The starting design was a nanobody directed at a cupin type-2 domain-containing protein from Chloroflexota; the target sequence may represent one domain of that protein. All structures and binding outcomes described here were computed, and no affinity measurement supports them.

Target sequence: MPRKAQIFNIHDLERYDEEPLTNVFLFREEEFWACILYFRPGQVLRRHSHEHEHEVFDVLAGHGTIWLDGEAVQTRPGDVIFVPAGVEHGFENTGDEPWIIRATIHERTYARQALQRAILKRLGKLER

Starting nanobody: EVQLVESGGGLVQAGGSLRLSCAASGFTLKGYLATWYRQAPGKEREWVAAITKKGNTYYADSVKGRFTISRDNSKNTVYLQMNSLKPEDTAVYYCNVKKARYKPGIDDYWGQGTQVTVSS

This is the structural model for those sequences.
């Protein structure tokens, strides 16, 4: 079956029922995938880094604060933030309203990981 | 010296009420986002309620309708009114205040916590 284009609306998907934030999966196509992050005021995603992922964050609503390699930067709707692999980042909703961010992720090692999983499955090492 | 001090915790029977206070000294709470968190033994810290600098309030689903967050800037204090308490509400409750700064950074202050124990 051919794959179809998909349309998502952040207001249709919006919910606030998870800790430390609500993460709504959108799609995955090979090395590319995306989700929407919904933060209530005061919610925090701890600072971390990814060796093998480039990430683009689009601020769709609200005014939260992003940490980038130890520096806190205020955001606003319309901001686009590129975080290359290895850069530490974190998120704190310091604003007055829900903070809504689209994350788009490129997994640099997708092809290698897919090959490794195929080899492990053939050898009986990967279950489920 | 900047301090946040929680008070008002204690032992209460299920169905009872408690009012927690978070008093700030050494700075003015006006302009800060205030958040209550709680942590039960063996569990991760959980976001409970928040009140923004403009007075908008937000609640975790588990406490909505039972807990009310409020602030009194003239007393430099944030409150959590907890009604219809359940044994599941037993935890150490922490007050946090945050303010984004125009210069890079966040003011981020925590209290020491106050124990709430709800007996069945």
């Amino acid at each position: 079956m051919p794959r179809k284009a998909q349309i998502f609306n952040i207001h249709d998907l919006e919910r606030y029922d998870e800790e430390p934030l609500t993460n709504v999966f959108l799609f995955r196509e090979e090395e590319f995938w995306a989700c929407i992050l919904y933060f209530r005021p005061g919610q925090v995603l701890r600072r971390h880094s990814h060796e093998h992922e480039h990430e683009v964050f689009d601020v769709l609503a609200g005014h939260g604060t992003i940490w980038l390699d130890g520096e806190a930067v205020q955001t606003r709707p319309g901001d686009v933030i590129f975080v290359p692999a290895g850069v530490e980042h974190g998120f704190e909703n310091t604003g007055d309203e829900p903070w809504i961010i689209r994350a788009t992720i490129h997994e640099r090692t997708y092809a290698r990981q897919a090959l490794q999983r195929a080899i492990l499955k053939r050898l009986g090492k990967l279950e489920r | 010296e900047v301090q946040l001090v929680e008070s008002g915790g204690g032992l209460v029977q299920a169905g009872g009420s408690l009012r927690l206070s978070c008093a700030a000294s050494g700075f003015t709470l006006k302009g800060y986002l205030a958040t209550w968190y709680r942590q039960a033994p063996g569990k991760e810290r959980e976001w409970v309620a928040a009140i923004t600098k403009k007075g908008n309030t937000y609640y975790a689903d588990s406490v909505k309708g039972r807990f009310t967050i409020s602030r009194d800037n003239s007393k430099n204090t944030v409150y959590l009114q907890m009604n219809s308490l359940k044994p599941e509400d037993t935890a150490v409750y922490y007050c946090n205040v945050k303010k984004a700064r125009y210069k890079p950074g966040i003011d981020d202050y925590w209290g020491q916590g106050t124990q709430v124990t709800v007996s069945s």

Residues are numbered sequentially along each chain, without an antibody numbering scheme. The nanobody's CDR2 gathered around the target loop bearing D96, where binder residues T52, K53, N56 and Y58 made hydrogen bonds. Its framework residues Y37 and W47 bonded to the target backbone at G42 and P41, while L33 of CDR1 lay against target P41 and T94. In CDR3, K98 formed a salt bridge with target E92, G105 made a backbone bond with target A72, and I106 rested on target T65, W67, A72 and T94.

## Candidate 1: A100→P, P104→Y and I106→L

With A100→P, P104→Y and I106→L in CDR3, affinity was predicted to be much higher than in the starting design. P100 kept alanine's contact with target Q74 and added T94. Y104 lay against target V73, whereas proline had only grazed E71 and A72. L106 retained target T65, W67 and T94 but left A72. New backbone hydrogen bonds joined binder K103 and G105 to target Q74, and binder K54 to target D96. CDR3 may have fitted the target strand better, although no single edit could be credited. This candidate became the current lead.

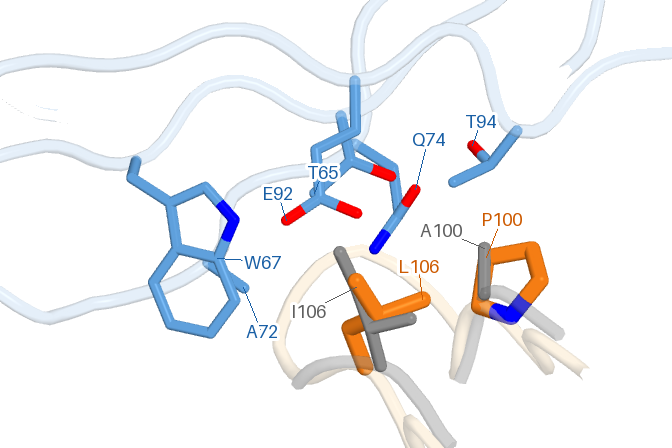
Binder edits I106→L and A100→P near target T65, W67, Q74 and T94, with old side chains in gray, new ones in orange and target residues in blue. In every panel, a dashed line is a polar contact in that particular model; the text follows the consensus of the predictions, so the two can differ.

## Candidate 2: K98→T

The K98→T variant was predicted to be far less able to bind than the current lead. This CDR3 lysine had paired with target E92 and touched T94; with threonine, the complex could not be placed reliably. A short, neutral side chain cannot form that salt bridge, which probably explains the loss. K98 was retained.

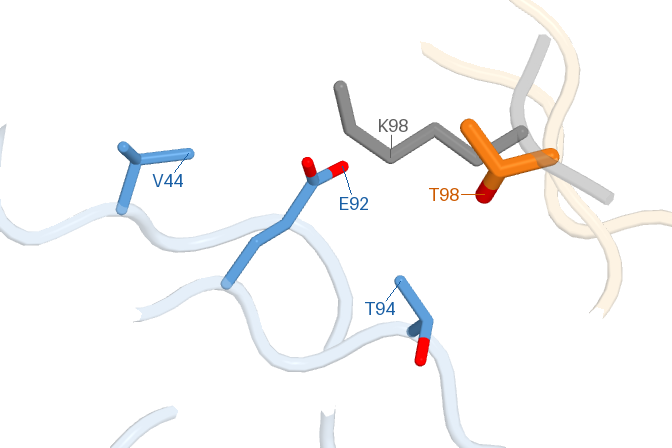
The K98→T edit with target V44, E92 and T94.

## Candidate 3: L33→T

Our model estimated that L33→T in CDR1 sharply diminished binding. Threonine bonded to the backbone of target G95 but gave up leucine's contacts with P41 and T94. Binder A50 gained contact with target P41 and binder K53 a salt bridge with D96, yet the hydrogen bonds from binder T52, K53 and K54 to D96 disappeared. Leucine's nonpolar bulk seemed to help seat the neighboring CDR2, and it was kept.

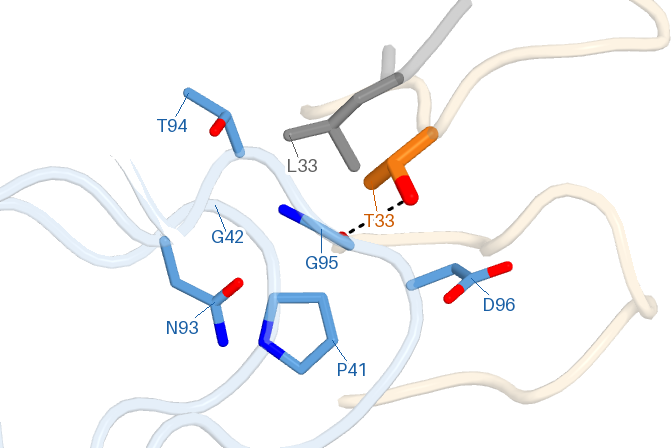
The L33→T edit with target P41, T94, G95 and D96.

## Candidate 4: R101→S and G105→V

Once R101→S and G105→V were in CDR3, predicted affinity was much lower. R101 had only brushed target Q74, while G105 had made backbone bonds with A72 and Q74. The variant had no dependable binding geometry. Branched valine may have hindered the close approach that glycine allowed, but the serine could also have contributed. Neither edit was adopted.

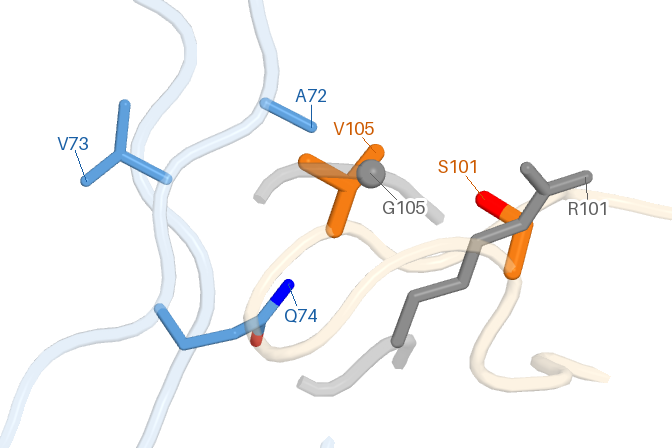
G105→V and R101→S laid onto the earlier design's pose, with target A72, V73 and Q74.

## Candidate 5: Y58→W and L106→R

The variant with Y58→W in CDR2 and L106→R in CDR3 was expected to bind far less well. Y58 had contacted target R40, P41 and P98 and bonded to the D96 backbone; L106 had covered target T65, W67 and T94. Tryptophan lacks tyrosine's hydroxyl, and arginine brings charge to a largely nonpolar contact. Either could have mattered, but the modelled placement was too uncertain to tell. The current lead stood.

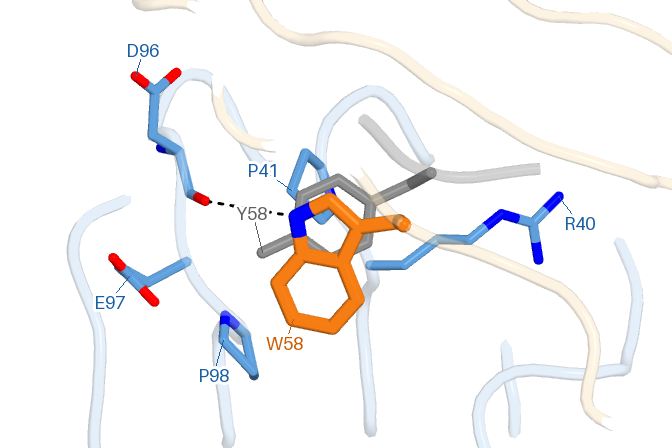
The Y58→W edit with target R40, P41, D96 and P98.

## Candidate 6: Y104→W

Our model estimated that Y104→W in CDR3 diminished binding. Tryptophan kept tyrosine's contact with target V73 and also reached E71. The contacts did not explain the decline, but a larger ring evidently offered no advantage on this strand. Y104 stayed.

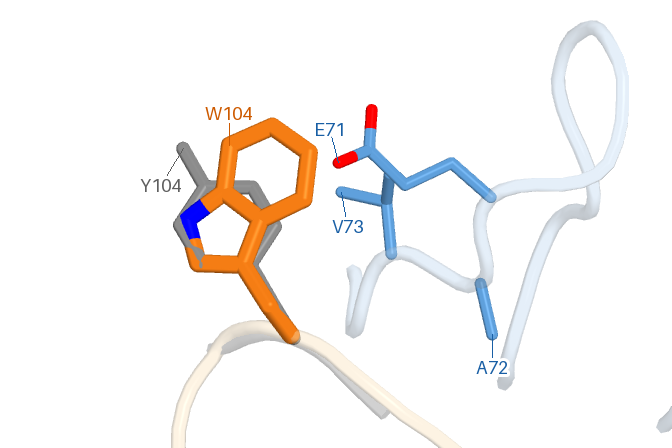
The Y104→W edit with target E71, A72 and V73.

## Candidate 7: A50→L, N56→F and Y104→N

With A50→L and N56→F in CDR2 and Y104→N in CDR3, computed affinity was much lower. L50 made fuller contact with target P41 than alanine had, but F56 lost asparagine's bond to the D96 backbone, and N104 only skimmed target A72, V73 and Q74. Binder Y37 and W47 lost their bonds to the target backbone. Binder K54 gained a salt bridge with target E97, while binder D61 approached the similarly charged target E18. Extra bulk at position 50 may have displaced the framework, though the edits were not separated. All were discarded.

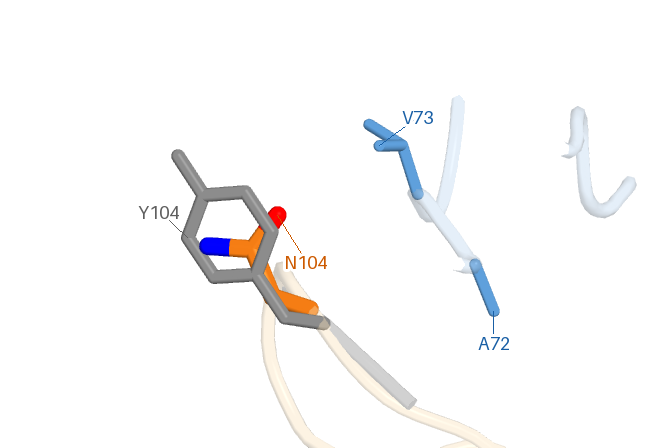
The Y104→N edit with target A72 and V73.

## Candidate 8: K99→R

The K99→R variant was predicted to be better able to bind. Neither lysine nor arginine at this CDR3 position made a lasting contact with the target, so the contacts did not account for the gain. An indirect effect on loop shape was possible. R99 was carried into the current lead.

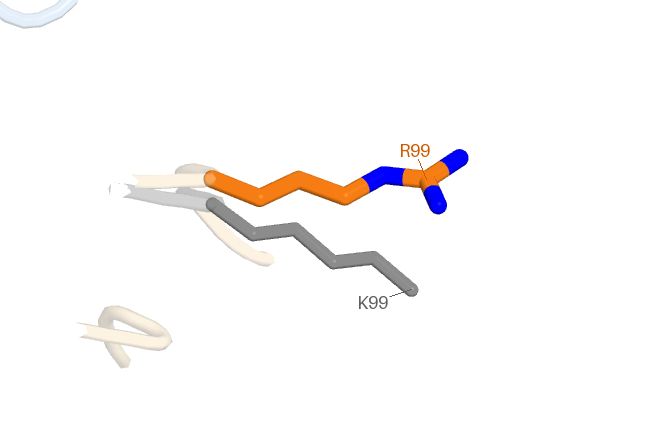
The K99→R edit, with no target residue close enough to be drawn.

## Candidate 9: K54→Y and Y58→F

Our model estimated that K54→Y and Y58→F in CDR2 greatly weakened binding. Y54 still touched target D96 but lacked lysine's backbone bond to it. F58 contacted target R40 and P41, but lost P98 and, having no hydroxyl, the bond to the D96 backbone. Binder T52, K53 and N56 also lost their bonds to D96. The collapse of this polar network was the likely cause, and the current lead was unchanged.

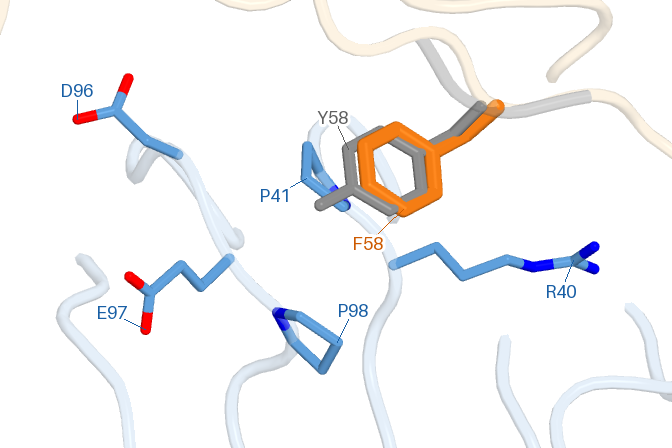
The Y58→F edit with target R40, P41, D96 and P98.

## Candidate 10: K54→F and G105→S

Once K54→F in CDR2 and G105→S in CDR3 were present, predicted affinity was much lower. F54 touched target D96 without bonding to it, and the bonds from binder T52, K53 and N56 were again lost, this time with Y58 in place. S105 kept the backbone bond to target Q74 but not that to A72. The shared pattern with candidate 9 suggested that an aromatic at position 54 disturbed CDR2, although that edit was never made alone. Both edits were dropped.

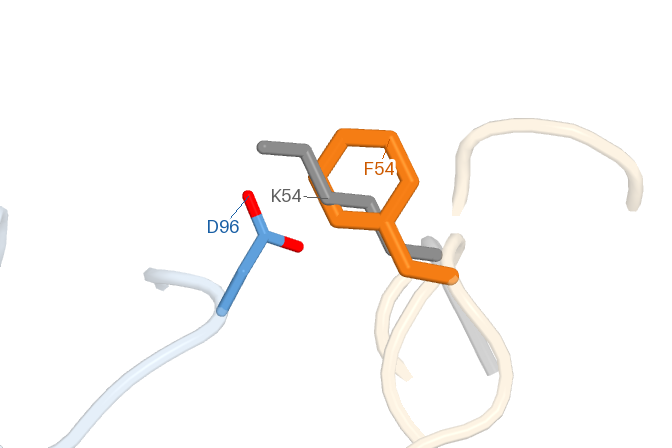
The K54→F edit beside target D96.

## Candidate 11: N56→G

The N56→G variant was expected to bind about as well as the current lead. Glycine removed this CDR2 position's bond to the backbone of target D96, and binder Y58 lost contact with target P98. That bond thus appeared dispensable while the surrounding ones held. With no clear gain, N56 was retained.

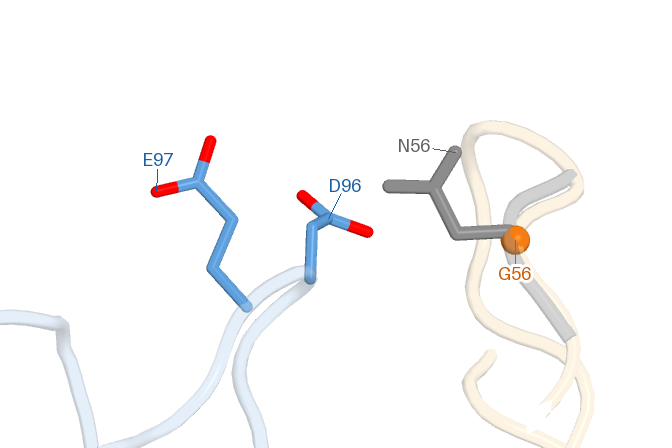
The N56→G edit with target D96 and E97.

## Candidate 12: T52→I and Y58→H

Our model estimated that T52→I and Y58→H in CDR2 sharply diminished binding. Both original residues had touched target P41 and hydrogen-bonded to D96. Isoleucine cannot replace threonine's hydroxyl, and histidine has less reach than tyrosine, so both bonds may have been lost. No trustworthy arrangement of the complex emerged to show this, and neither edit was kept.

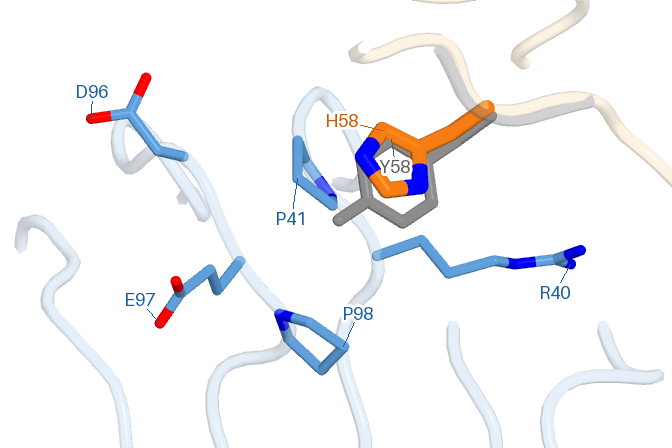
Y58→H laid onto the earlier design's pose, with target R40, P41, D96 and P98.

## Candidate 13: K30→S

With K30→S in CDR1, predicted affinity was essentially unchanged. Neither side chain engaged the target consistently, which fitted a position outside the interface. The current lead kept K30.

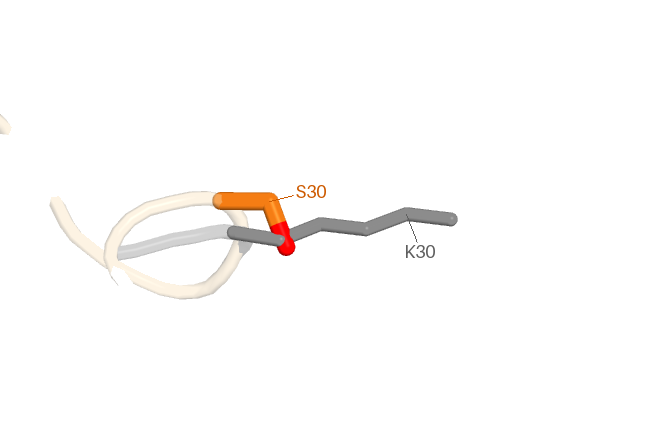
The K30→S edit, with no target residue near enough to be drawn.

## Candidate 14: Y58→R, K103→I and L106→M

The variant with Y58→R in CDR2 and K103→I and L106→M in CDR3 was predicted to be far less able to bind. Its position on the target was uncertain. The edits removed the ring against target P41 and P98, altered the residue whose backbone bonded to target Q74, and put a more flexible side chain at the site facing target W67 and T94. Arginine at 58 might also have been repelled by target R40. The cause remained unresolved, and the current lead stood.

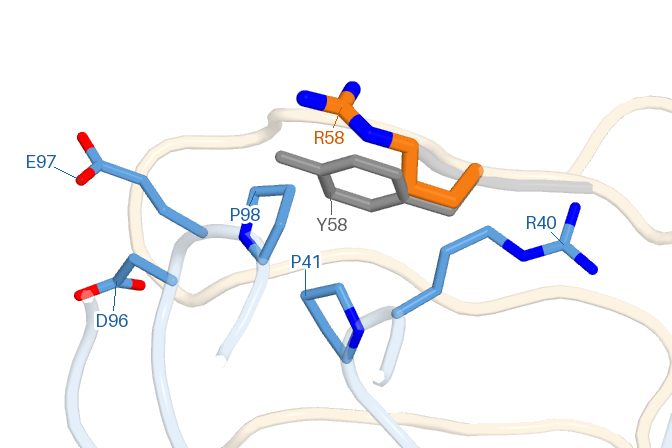
Y58→R laid onto the earlier design's pose, with target R40, P41, D96 and P98.

## Candidate 15: A50→T, Y58→W and Y104→F

Our model estimated that A50→T and Y58→W in CDR2, together with Y104→F in CDR3, diminished binding. T50, like alanine, made only glancing contact, and F104 kept tyrosine's contacts with target E71 and V73. W58 held target P41 and P98 and added Y16 and R40, but lost the bond to the D96 backbone. Binder W47 shifted from target E19 to E18, and binder D61 made a backbone bond to E18 despite their like charges. As in candidate 7, which also enlarged position 50, binder Y37 and W47 lost their bonds to the target backbone. Broader contact apparently did not offset the lost bonds, and the edits were set aside.

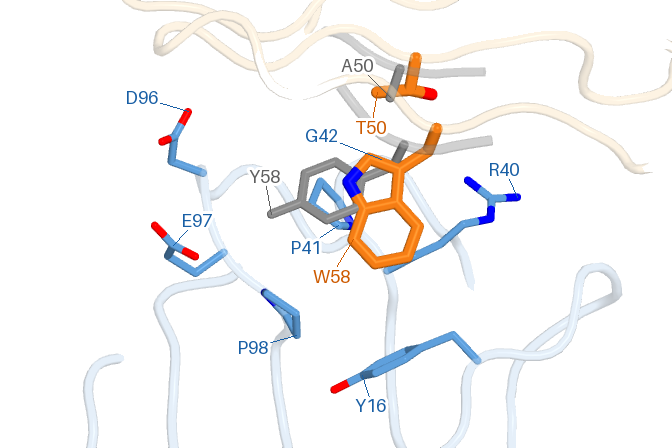
Y58→W and A50→T with target Y16, R40, P41, G42, D96 and P98.

## Candidate 16: T57→I and D108→E

Once T57→I in CDR2 and D108→E in CDR3 were in the sequence, predicted affinity was higher. Position 57 stayed clear of the target, and E108, like the aspartate, sat near the negatively charged target E92. Binder W47 lost contact with target E19, and binder K64 no longer lay near the positively charged target R40. Reduced repulsion there may have helped, but the contacts gave no firm explanation. Both edits entered the current lead.

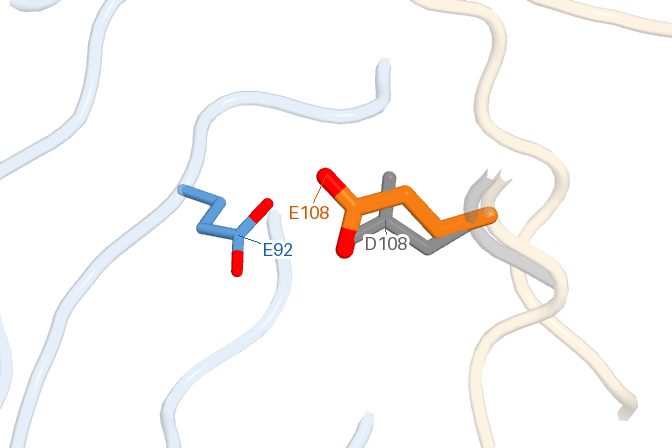
The D108→E edit beside target E92.

## Candidate 17: G105→V

The G105→V variant was expected to bind less well. Valine kept this CDR3 position's backbone bond to target Q74 but lost the one to A72, as serine had in candidate 10. Binder K103 gained a bond to the backbone of target Q74 and a salt bridge with D79, and binder E44 paired with target R46, without making up the loss. A side chain here probably obstructed close backbone pairing, so G105 was retained.

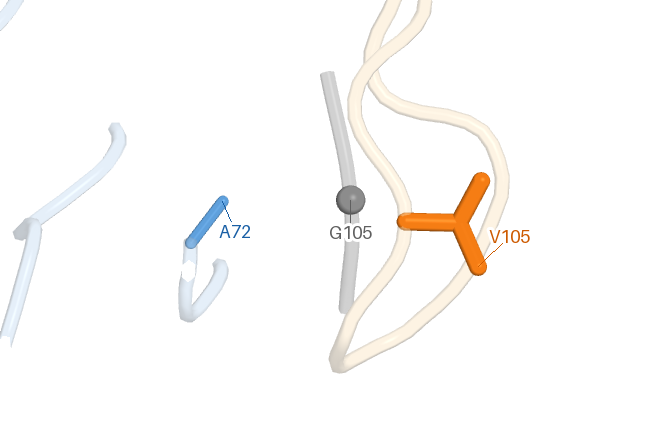
The G105→V edit beside target A72.

## The final design and the target's preferences

Candidate 16 was the best design overall, carrying T57→I, K99→R, A100→P, P104→Y, I106→L and D108→E. It was predicted to bind far better than the starting nanobody, with a confidently modelled interface.

Final nanobody: EVQLVESGGGLVQAGGSLRLSCAASGFTLKGYLATWYRQAPGKEREWVAAITKKGNIYYADSVKGRFTISRDNSKNTVYLQMNSLKPEDTAVYYCNVKRPRYKYGLDEYWGQGTQVTVSS

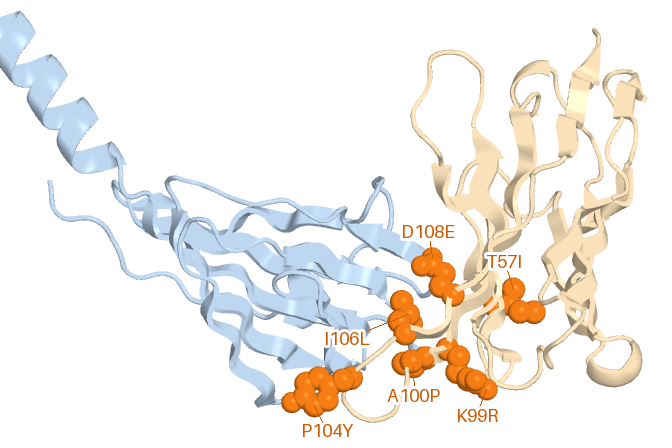
The final complex, with the target in pale blue, the binder in pale orange and side chains that differ from the start as orange spheres.

The predictions favored a binder that surrounded target D96 with hydrogen bonds from T52, K53, K54 and Y58, while nonpolar L33 covered target P41 and T94. Tyrosine at 58 supplied both a ring and a hydroxyl; every replacement fared worse, though always alongside other edits. A small residue at binder position 50 went with intact bonds from Y37 and W47 to the target backbone. Binder positions 30 and 56 tolerated smaller side chains.

In CDR3, the predictions favored a long, positive side chain at 98 for target E92, glycine at 105 for backbone pairing with target A72, and the combination of P100, Y104 and L106 against target Q74, V73, W67 and T94. R99 and the I57/E108 pair were also favored, for unclear reasons. The predictions argued against threonine at 33 or 98, tryptophan at 104 and valine at 105, and less directly against aromatics at 54, added bulk at 50 and charge at 106. New contacts elsewhere did not compensate for losing the D96 network or the backbone bond to target A72.